A lone phenylalanine, set on a strand between an aspartate and a lysine, stands out in the highly charged site considered here. The target is a HeH/LEM domain-containing protein from Bacillaceae, possibly just one domain of it, and the binder is an antibody Fv.

Target sequence: MSNTLKVEEIKEKLTAAGISFDEKMKKEDLLRLLEDSTQNENDATSSEETAPVVEPKKKYVVVHDFKDLKDGTVYIKGDIYPRKADAVVDEERVKELSSTKNKIGRVLIQEQE

Starting design: VH: QVQLQQSGAELARPGASVKLSCKASGYTFTDSSINWVKQRTGQGLEWIGEIIPVNGRTYYNEKFKGKATLTADKSSSTAYMQLSSLTSEDSAVYFCTRSGDLLTSNSDDEDYWGQGTLVTVSA VL: QAVVTQESALTTSPGETVTLTCRSSTGDVRSFLGANWVQEKPDHLFTGLIGGTSNRDPGVPARFSGSLIGDKAALTITGAQTEDEAIYFCALERPTSWVFGGGTKLTVL

This is the structural model for those sequences.
Amino acid sequence: MSNTLKVEEIKEKLTAAGISFDEKMKKEDLLRLLEDSTQNENDATSSEETAPVVEPKKKYVVVHDFKDLKDGTVYIKGDIYPRKADAVVDEERVKELSSTKNKIGRVLIQEQE
Amino acid sequence: QVQLQQSGAELARPGASVKLSCKASGYTFTDSSINWVKQRTGQGLEWIGEIIPVNGRTYYNEKFKGKATLTADKSSSTAYMQLSSLTSEDSAVYFCTRSGDLLTSNSDDEDYWGQGTLVTVSA
Amino acid sequence: QAVVTQESALTTSPGETVTLTCRSSTGDVRSFLGANWVQEKPDHLFTGLIGGTSNRDPGVPARFSGSLIGDKAALTITGAQTEDEAIYFCALERPTSWVFGGGTKLTVL
């Protein structure tokens, strides 16, 4: 299923679902956002979930230890962010973690090739 | 505004248990962790442990494992600490504090402290 | 296992600049996630001052600043005032724990 959808089609579906995404996001990440939204949106959805699960590629490596206070996950240098392979990537959180303009003042993750 | 309102003073006998509460308001309870800190009279501060309200995950100072049990109730925005098998060494003031996310640029997530709960254990 | 050490007491005068330090037995404080500073006034009144080593909490007077000095964390009060007489604790954060210093009693005469 993932090879039959074009990036623009995925973005249209995300927009129709009201889901924010970065125009520069890779196809795999966009598909993962879409798939996560169909499973977890509103929790009220009894869901006709026949869509295939699209797992994102590993995107980020941890370059400095930190703890994500949103869920208590501890990341050690060398770990993959996010910890769960199918987790939705929050673009603003990634920008914070990838910059020196955070409270720690250090780059904490960087994109994995 | 952020507030952490702690329960009232406790007077207990050795061997008993007490359950302290810390009610949060002025922010989204599940967006931050709650830490518990012990202060004995004339002593410094000891970190007891941390609870992550969104999922109930806890971390404990090894010294307090088996002594303290941390829980949270999302529906009432309240964190709890139960102290078990009380001894005179447990007589102290206990604080809850909200820890802001160190990785956010949003300064509204800075630390806040409750007013403290005095626990007195006497025979 | 880290032991966090602060000066036990310091004395200053109104208008003077005073610096409190915070040191770890395990070495350079930069190995921690950050240093936090909290003020204790009488009747167990705790007020957060500094988080993440240098980030002043909202509402904290500008005379308080946090920094690194060598391998230590530091709290500097520029132009101390009589109401700054208090006990100051630092806490060094690790991913799954906090380590408090013993506190510095600041006297302002």

None of these antibodies has been made or tested; their structures and binding effects are all predictions. Numbering runs sequentially along each chain, without an antibody numbering scheme. The starting design has no reliably predicted position on the target.

## Variant 1: two sites in CDR-H3

Heavy-chain L102Y+S105P changes two residues whose starting contacts are unknown. Computed binding stays about the same, and the starting design is kept. The antibody's placement remains uncertain, so an aromatic ring and a stiffer backbone together seem insufficient to settle it.

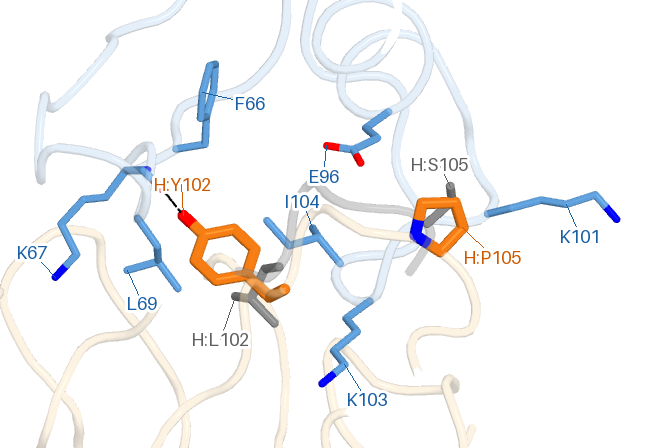
Heavy-chain L102Y+S105P, with the old binder laid onto the new pose, shows old side chains in gray, new ones in orange, and target residues including Phe66, Glu96 and Lys103 in blue. Only one of the repeated predictions is pictured each time, with dashes for its possible hydrogen bonds; the text follows the consensus of the predictions, so the two can differ.

## Variant 2: proline and phenylalanine

Heavy-chain S105P+D109F also begins without assignable contacts. The modelled interaction is essentially unchanged, and neither mutation is retained. Trading an acid for a hydrophobic ring, alongside the proline, still yields no dependable complex.

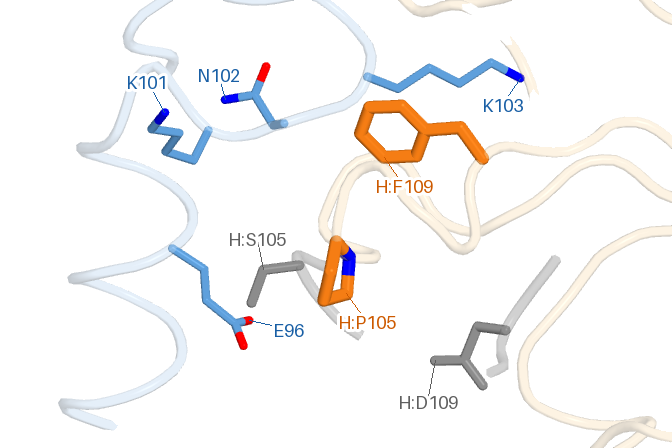
Heavy-chain S105P+D109F is shown with target Glu96, Lys101, Asn102 and Lys103.

## Variant 3: isoleucine and proline

Heavy-chain V54I+D101P enlarges a CDR-H2 side chain and removes a CDR-H3 charge, neither with known partners. In the prediction it scores about level with the starting design, which stays. The pose is still too uncertain to interpret.

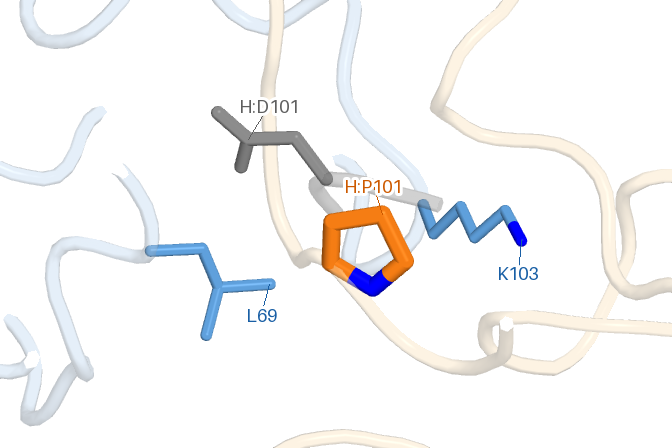
Heavy-chain D101P appears with target Leu69 and Lys103, the old binder laid onto the new pose.

## Variant 4: position 55 in each chain

Heavy-chain N55D + light-chain N55Y replaces asparagines in CDR-H2 and CDR-L2, both without defined contacts. Computed binding goes up, making this the best design so far.

A pose now emerges. Light-chain Tyr55 rests against target Lys103, while heavy-chain Asp55 only grazes target Asp71 and Gly72. An aromatic ring suits a lysine's long, positively tipped side chain, so the tyrosine is a plausible anchor, although the two mutations are not separated.

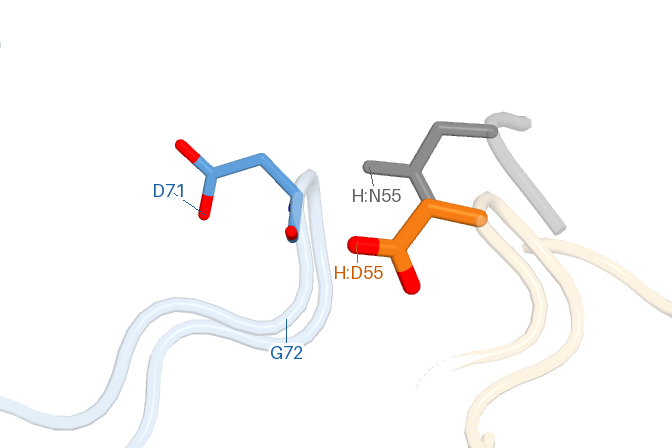
Heavy-chain N55D is shown beside target Asp71 and Gly72.

## Variant 5: CDR-H3 and CDR-L1

In heavy-chain D109T + light-chain L33F, the outgoing aspartate brushes target Lys103, and the leucine lies against target Asp65 and Ile104. The modelled interaction gets much weaker, and the pair is dropped. No trustworthy pose remains. Phenylalanine may be too bulky for the leucine's place, but the lost acid could also matter.

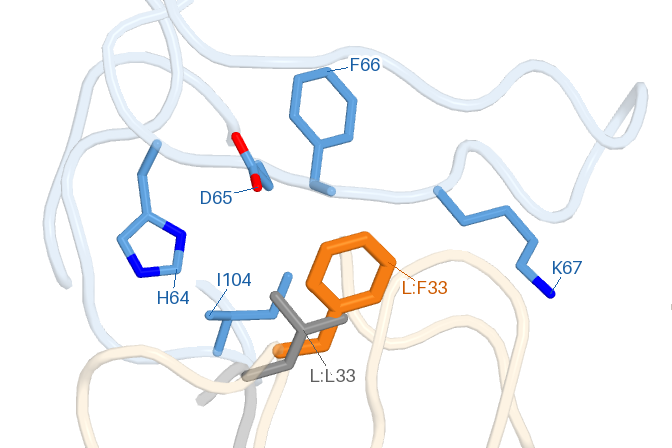
Light-chain L33F is drawn among target His64, Asp65, Phe66, Lys67 and Ile104.

## Variant 6: lysine and glycine

Heavy-chain L103K + light-chain Y55G replaces a leucine nestled among target Phe66, Asp68, Arg93 and Leu97, and the tyrosine on target Lys103. Computed binding goes down sharply, so both old residues stay. The new contacts cannot be assigned. A lysine probably fits poorly beside hydrophobic residues and an arginine, and glycine offers nothing in place of the ring.

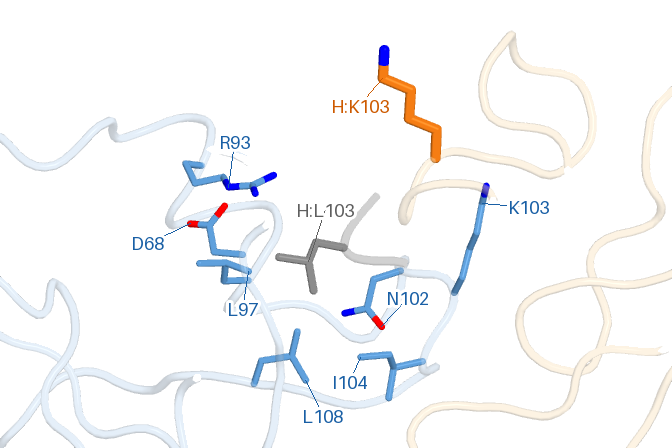
Heavy-chain L103K, laid onto the earlier design's pose, is shown with target residues including Asp68, Arg93 and Leu97.

## Variant 7: CDR-H2 and CDR-L3

Heavy-chain V54L + light-chain R94Y alters a valine touching target Lys70 and Asp71, and an arginine with no consistent partner. The variant scores far below the best design so far in predicted binding and is discarded. Its placement becomes uncertain, and the contacts do not reveal which mutation is responsible.

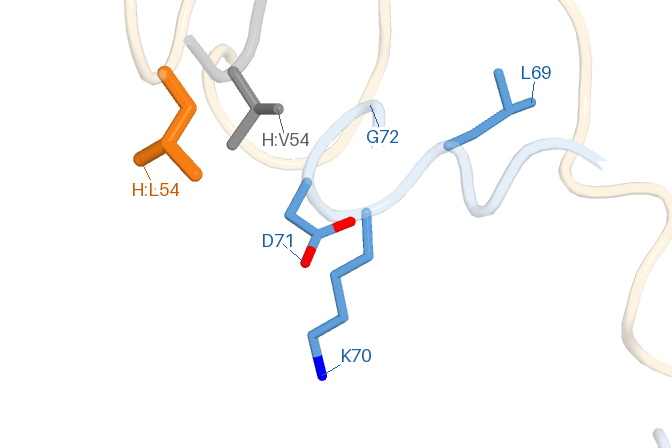
Heavy-chain V54L appears beside target Leu69, Lys70, Asp71 and Gly72.

## Variant 8: two light-chain loops

Light-chain Y55I+T96G exchanges the tyrosine on target Lys103 and a threonine that meets target Val74. The modelled interaction gets weaker, and neither mutation is kept. With no reliable pose, the explanation is tentative: isoleucine lacks the flat aromatic face, and glycine removes the threonine's contact surface.

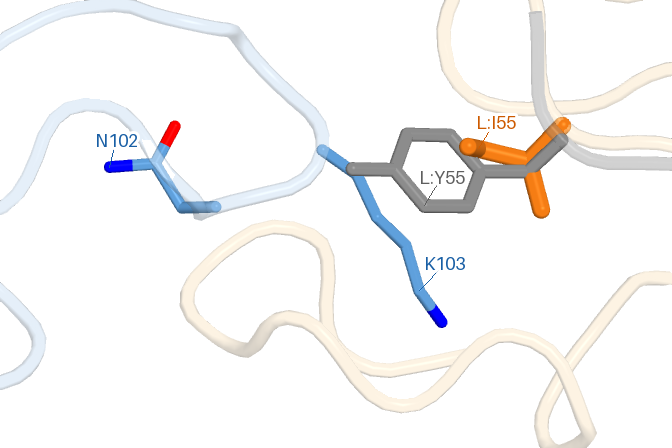
Light-chain Y55I is shown with target Asn102 and Lys103.

## Variant 9: three loops at once

Heavy-chain S33I+D101R comes with light-chain T96A. Beforehand, the serine skims target Leu69, the aspartate lightly touches target Leu69 and Lys103, and the threonine meets target Val74. Computed binding goes down steeply, and the set is rejected. The complex is no longer well defined. Crowding near target Leu69, or a positive charge near target Lys103, could contribute.

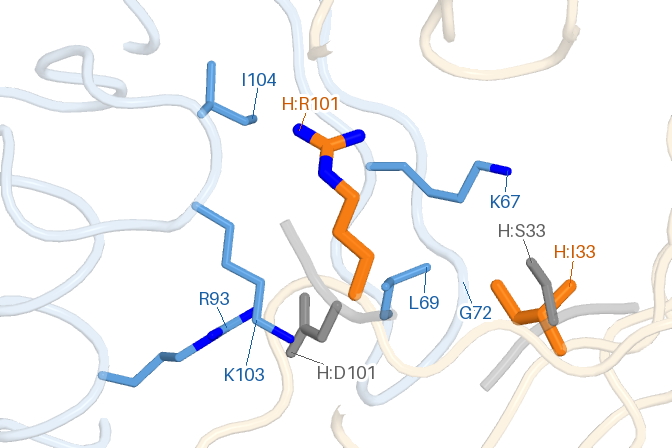
Heavy-chain S33I+D101R is drawn with target residues including Leu69, Arg93 and Lys103.

## Variant 10: arginine, glutamine and serine

Heavy-chain S33R joins light-chain Y55Q+P95S. The old serine skims target Leu69 and the tyrosine rests on target Lys103. The proline contacts target Asp65 and hydrogen-bonds through its backbone to target Lys67.

A much weaker modelled interaction results, so nothing carries forward. The antibody has no settled placement, perhaps because it gives up both an aromatic contact and a proline that shapes CDR-L3 while taking on a bulky arginine.

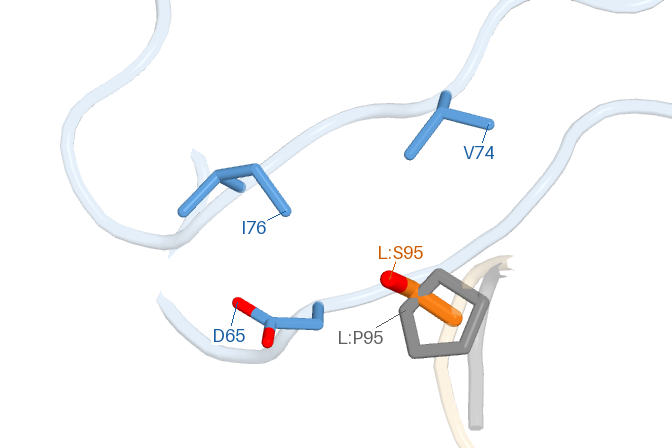
Light-chain P95S, laid onto the earlier design's pose, appears with target Asp65, Val74 and Ile76.

## Variant 11: two leucines

Heavy-chain L103A + light-chain L33I changes the leucine among target Phe66, Asp68, Arg93 and Leu97, and the one against target Asp65 and Ile104. The modelled interaction gets stronger, and this becomes the best design so far.

Heavy-chain Ala103 still touches target Phe66, and its backbone hydrogen-bonds to target Arg93. Light-chain Ile33 keeps the leucine's partners, adds target Phe66 and Lys67, and bonds through its backbone to target His64. Heavy-chain Asp101 and Leu102 gain hydrogen bonds to the backbones of target Leu69 and Ile104, respectively.

The smaller alanine may let CDR-H3 settle closer while isoleucine fits the strand better, though neither is tested alone. These gains apparently outweigh lost CDR-H2 contacts with target Lys67 and Gly72, and the approach of heavy-chain Asp101 to the like-charged target Asp68.

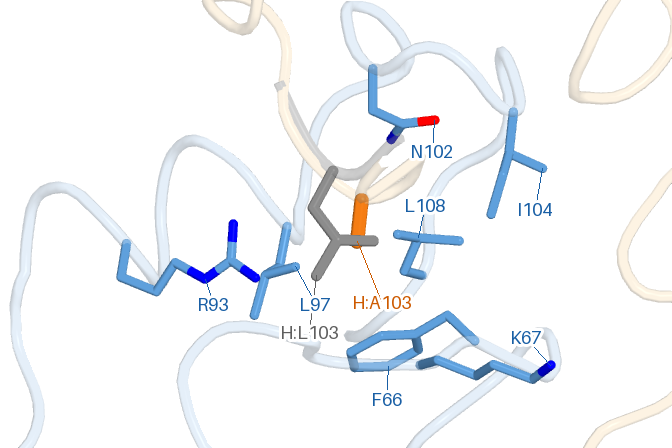
Heavy-chain L103A is shown among target residues including Phe66, Arg93, Leu97 and Ile104.

## Variant 12: small polar side chains

Heavy-chain D31S+D55N comes with light-chain S31N. Heavy-chain Asp31 leans on target Lys70, heavy-chain Asp55 grazes target Asp71 and Gly72, and light-chain Ser31 brushes target Asp65. In predicted binding the variant scores above the best design so far, and all three mutations carry forward.

The restored heavy-chain Asn55 hydrogen-bonds to the backbones of target Asp71 and Gly72. Heavy-chain Ser31 and light-chain Asn31 only skim target Leu69 and Asp65, respectively. Elsewhere, light-chain Arg94 reaches target Glu12 and light-chain Arg30 escapes a close like-charge pairing with target Arg106, although heavy-chain Arg57 loses its bond to target Gly72.

Unlike aspartate, asparagine can donate hydrogen bonds to backbone carbonyls and brings no negative charge near target Asp71. That is a likely contribution to the joint gain.

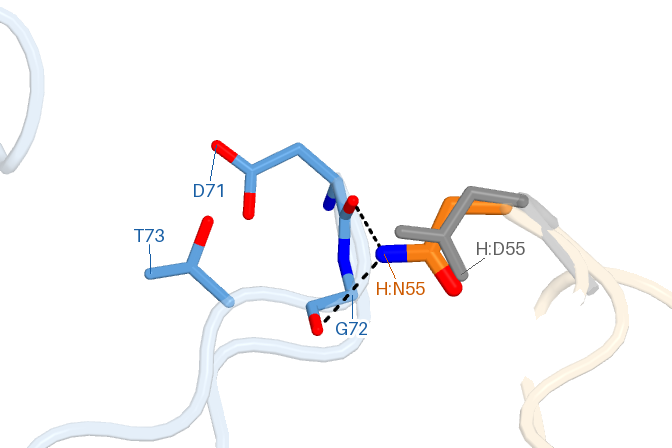
Heavy-chain D55N appears with target Asp71, Gly72 and Thr73, the old binder laid onto the new pose.

## Variant 13: arginines in CDR-H2

Heavy-chain N55R+Y59R replaces that backbone-bonding asparagine and a tyrosine that covers target Thr15, Ala16 and Val74 while bonding to the Ala16 backbone. Computed binding goes down by a wide margin, and both mutations are dropped.

Heavy-chain Arg55 touches target Asp71 without the hydrogen bonds, and heavy-chain Arg59 lies near the positive target Lys67. Lost bonds, lost packing and repulsion probably outweigh new CDR-H3 contacts, including a salt bridge to target Arg93.

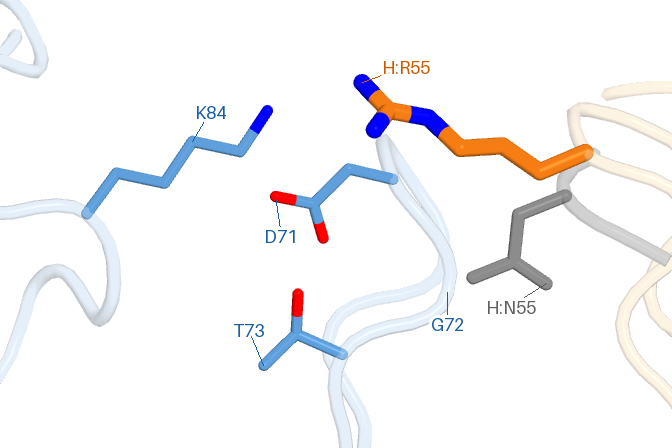
Heavy-chain N55R is drawn with target Asp71, Gly72, Thr73 and Lys84.

## Variant 14: close chemical relatives

Heavy-chain V54I+N106D accompanies light-chain F32Y. The valine contacts target Asp71, the asparagine has no regular partner, and the phenylalanine's backbone bonds to target His64. Computed binding hardly moves, so the best design so far stands.

Heavy-chain Ile54 keeps the valine's contact, while light-chain Tyr32 loses steady touch with the target. Heavy-chain Asp106 bonds through its backbone to target Lys103 but approaches the like-charged target Glu96. Gains and losses may cancel.

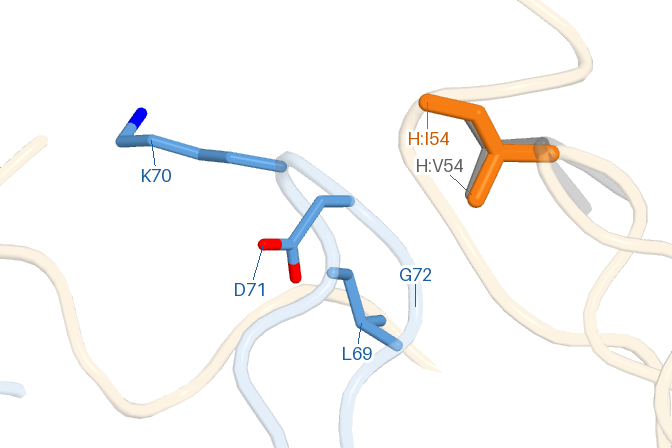
Heavy-chain V54I is shown beside target Leu69, Lys70, Asp71 and Gly72.

## Variant 15: hydrophobic positions in both chains

Heavy-chain L102Y+A103L is combined with light-chain I33L. Heavy-chain Leu102 lies along target Lys103 and Ile104, bonding backbone to backbone with both. The alanine meets target Phe66 and Arg93, and the isoleucine spans target His64 through Lys67, plus Ile104. The modelled interaction gets far weaker, and the variant is set aside.

The pose shifts. Heavy-chain Tyr102 reaches target Phe66, Leu69 and Leu108 but loses the backbone bond to target Ile104. Heavy-chain Leu103 sits against target Glu96, and light-chain Leu33 keeps only target Phe66. Extra bulk in CDR-H3 may displace the other loops, though the light-chain reversion could share the blame.

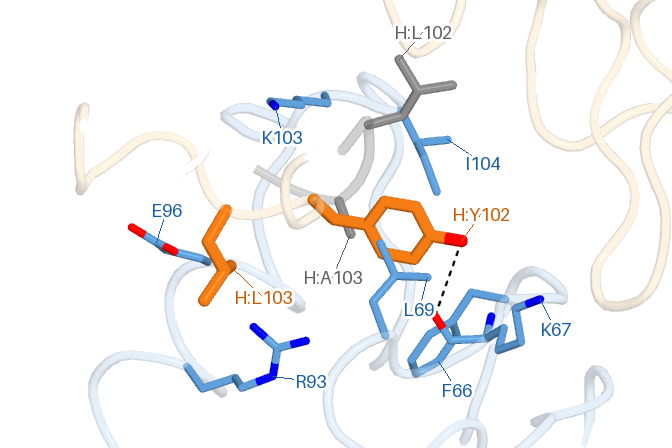
Heavy-chain L102Y+A103L appears with target residues including Phe66, Leu69, Glu96 and Ile104.

## Variant 16: CDR-H3 and CDR-L2

Heavy-chain L102Y+A103L now comes with light-chain Y55K. The outgoing leucine pairs with target Lys103 and Ile104, the alanine with target Phe66 and Arg93, and the tyrosine with target Lys103. This variant scores far below the best design so far in computed binding and is not kept.

Heavy-chain Tyr102 again lacks the backbone bond to target Ile104, and heavy-chain Leu103 contacts target Arg93, Glu96 and Leu97. Heavy-chain Asp101 and Thr104 lose hydrogen bonds, and light-chain Lys55 lies against target Lys103. New salt bridges to target Arg93 and Lys103 apparently cannot offset a disturbed CDR-H3 and the pairing of two lysines.

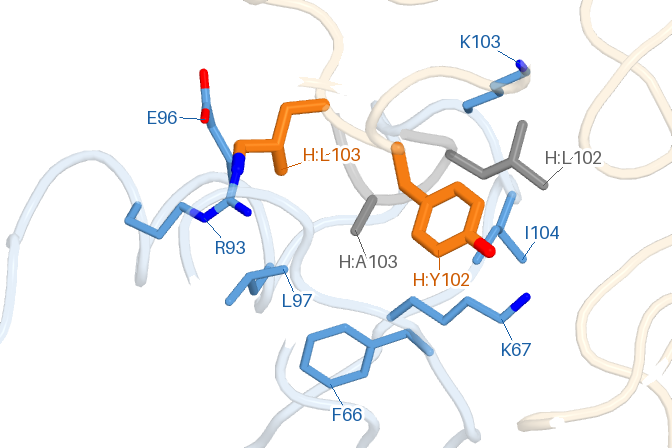
Heavy-chain L102Y+A103L is drawn with target residues including Phe66, Arg93, Leu97 and Lys103.

## Variant 17: acidic side chains

Heavy-chain N106D + light-chain D57E changes two residues that make no lasting target contact. The modelled interaction holds roughly steady, and neither mutation is adopted. Light-chain Glu57 remains unengaged, and light-chain Arg94 loses its packing with target Glu12. Heavy-chain Asp106 again gains a backbone bond to target Lys103, perhaps offset by repulsion from target Glu96.

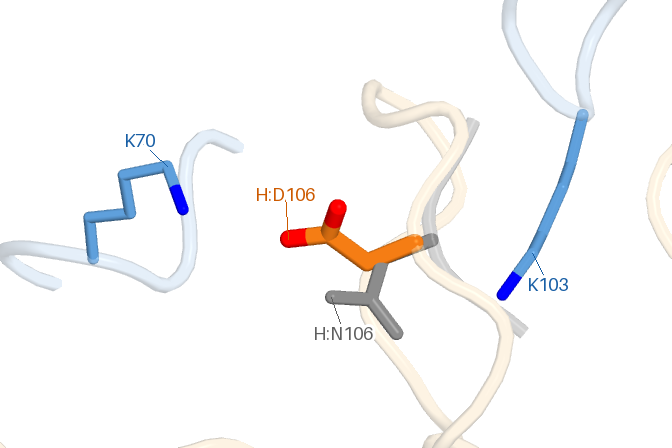
Heavy-chain N106D is shown with target Lys70 and Lys103.

## What the predictions favor

The overall best is variant 12, with a confidently modelled interface and computed binding far above the start. It carries heavy-chain D31S+L103A and light-chain S31N+L33I+N55Y.

Final design: VH: QVQLQQSGAELARPGASVKLSCKASGYTFTSSSINWVKQRTGQGLEWIGEIIPVNGRTYYNEKFKGKATLTADKSSSTAYMQLSSLTSEDSAVYFCTRSGDLATSNSDDEDYWGQGTLVTVSA VL: QAVVTQESALTTSPGETVTLTCRSSTGDVRNFIGANWVQEKPDHLFTGLIGGTSYRDPGVPARFSGSLIGDKAALTITGAQTEDEAIYFCALERPTSWVFGGGTKLTVL

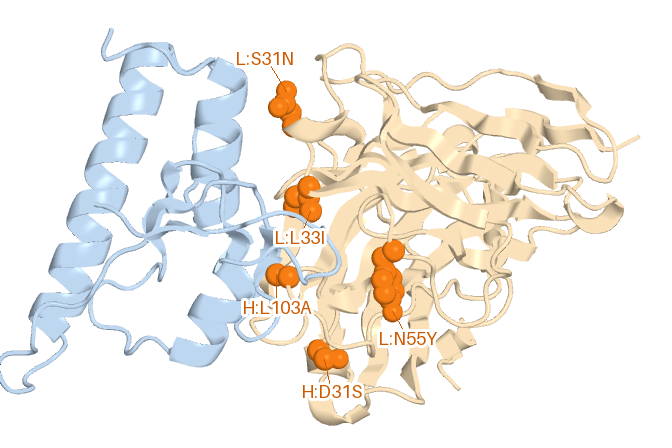
The whole final complex shows the target in pale blue, the binder in pale orange, and side chains that differ from the start as orange spheres.

Because every variant combines mutations, preferences at single positions are inferences. Around target Phe66 and Ile104, the predictions favor modest aliphatic side chains: heavy-chain Leu102 and Ala103, and light-chain Ile33. These appear to leave room for backbone pairing between CDR-H3 and target Lys103 and Ile104.

Around that center, they favor an aromatic light-chain Tyr55 on target Lys103, a neutral hydrogen-bond donor in heavy-chain Asn55 at target Asp71 and Gly72, and the ring of heavy-chain Tyr59 over target Thr15, Ala16 and Val74. Light-chain Pro95 and Thr96 add compact packing near target Glu12, which forms a salt bridge with light-chain Arg94. Heavy-chain Glu50 and light-chain Glu93 pair with target Lys67, and heavy-chain Thr104 bonds to target Glu96, although these three antibody residues are never varied.

The predictions disfavor combinations that enlarge heavy-chain positions 102 and 103, strip the ring from light-chain position 55, or put positive charges beside target Lys67, Arg93 or Lys103. In these models, extra salt bridges do not make up for losing close packing and backbone hydrogen bonds.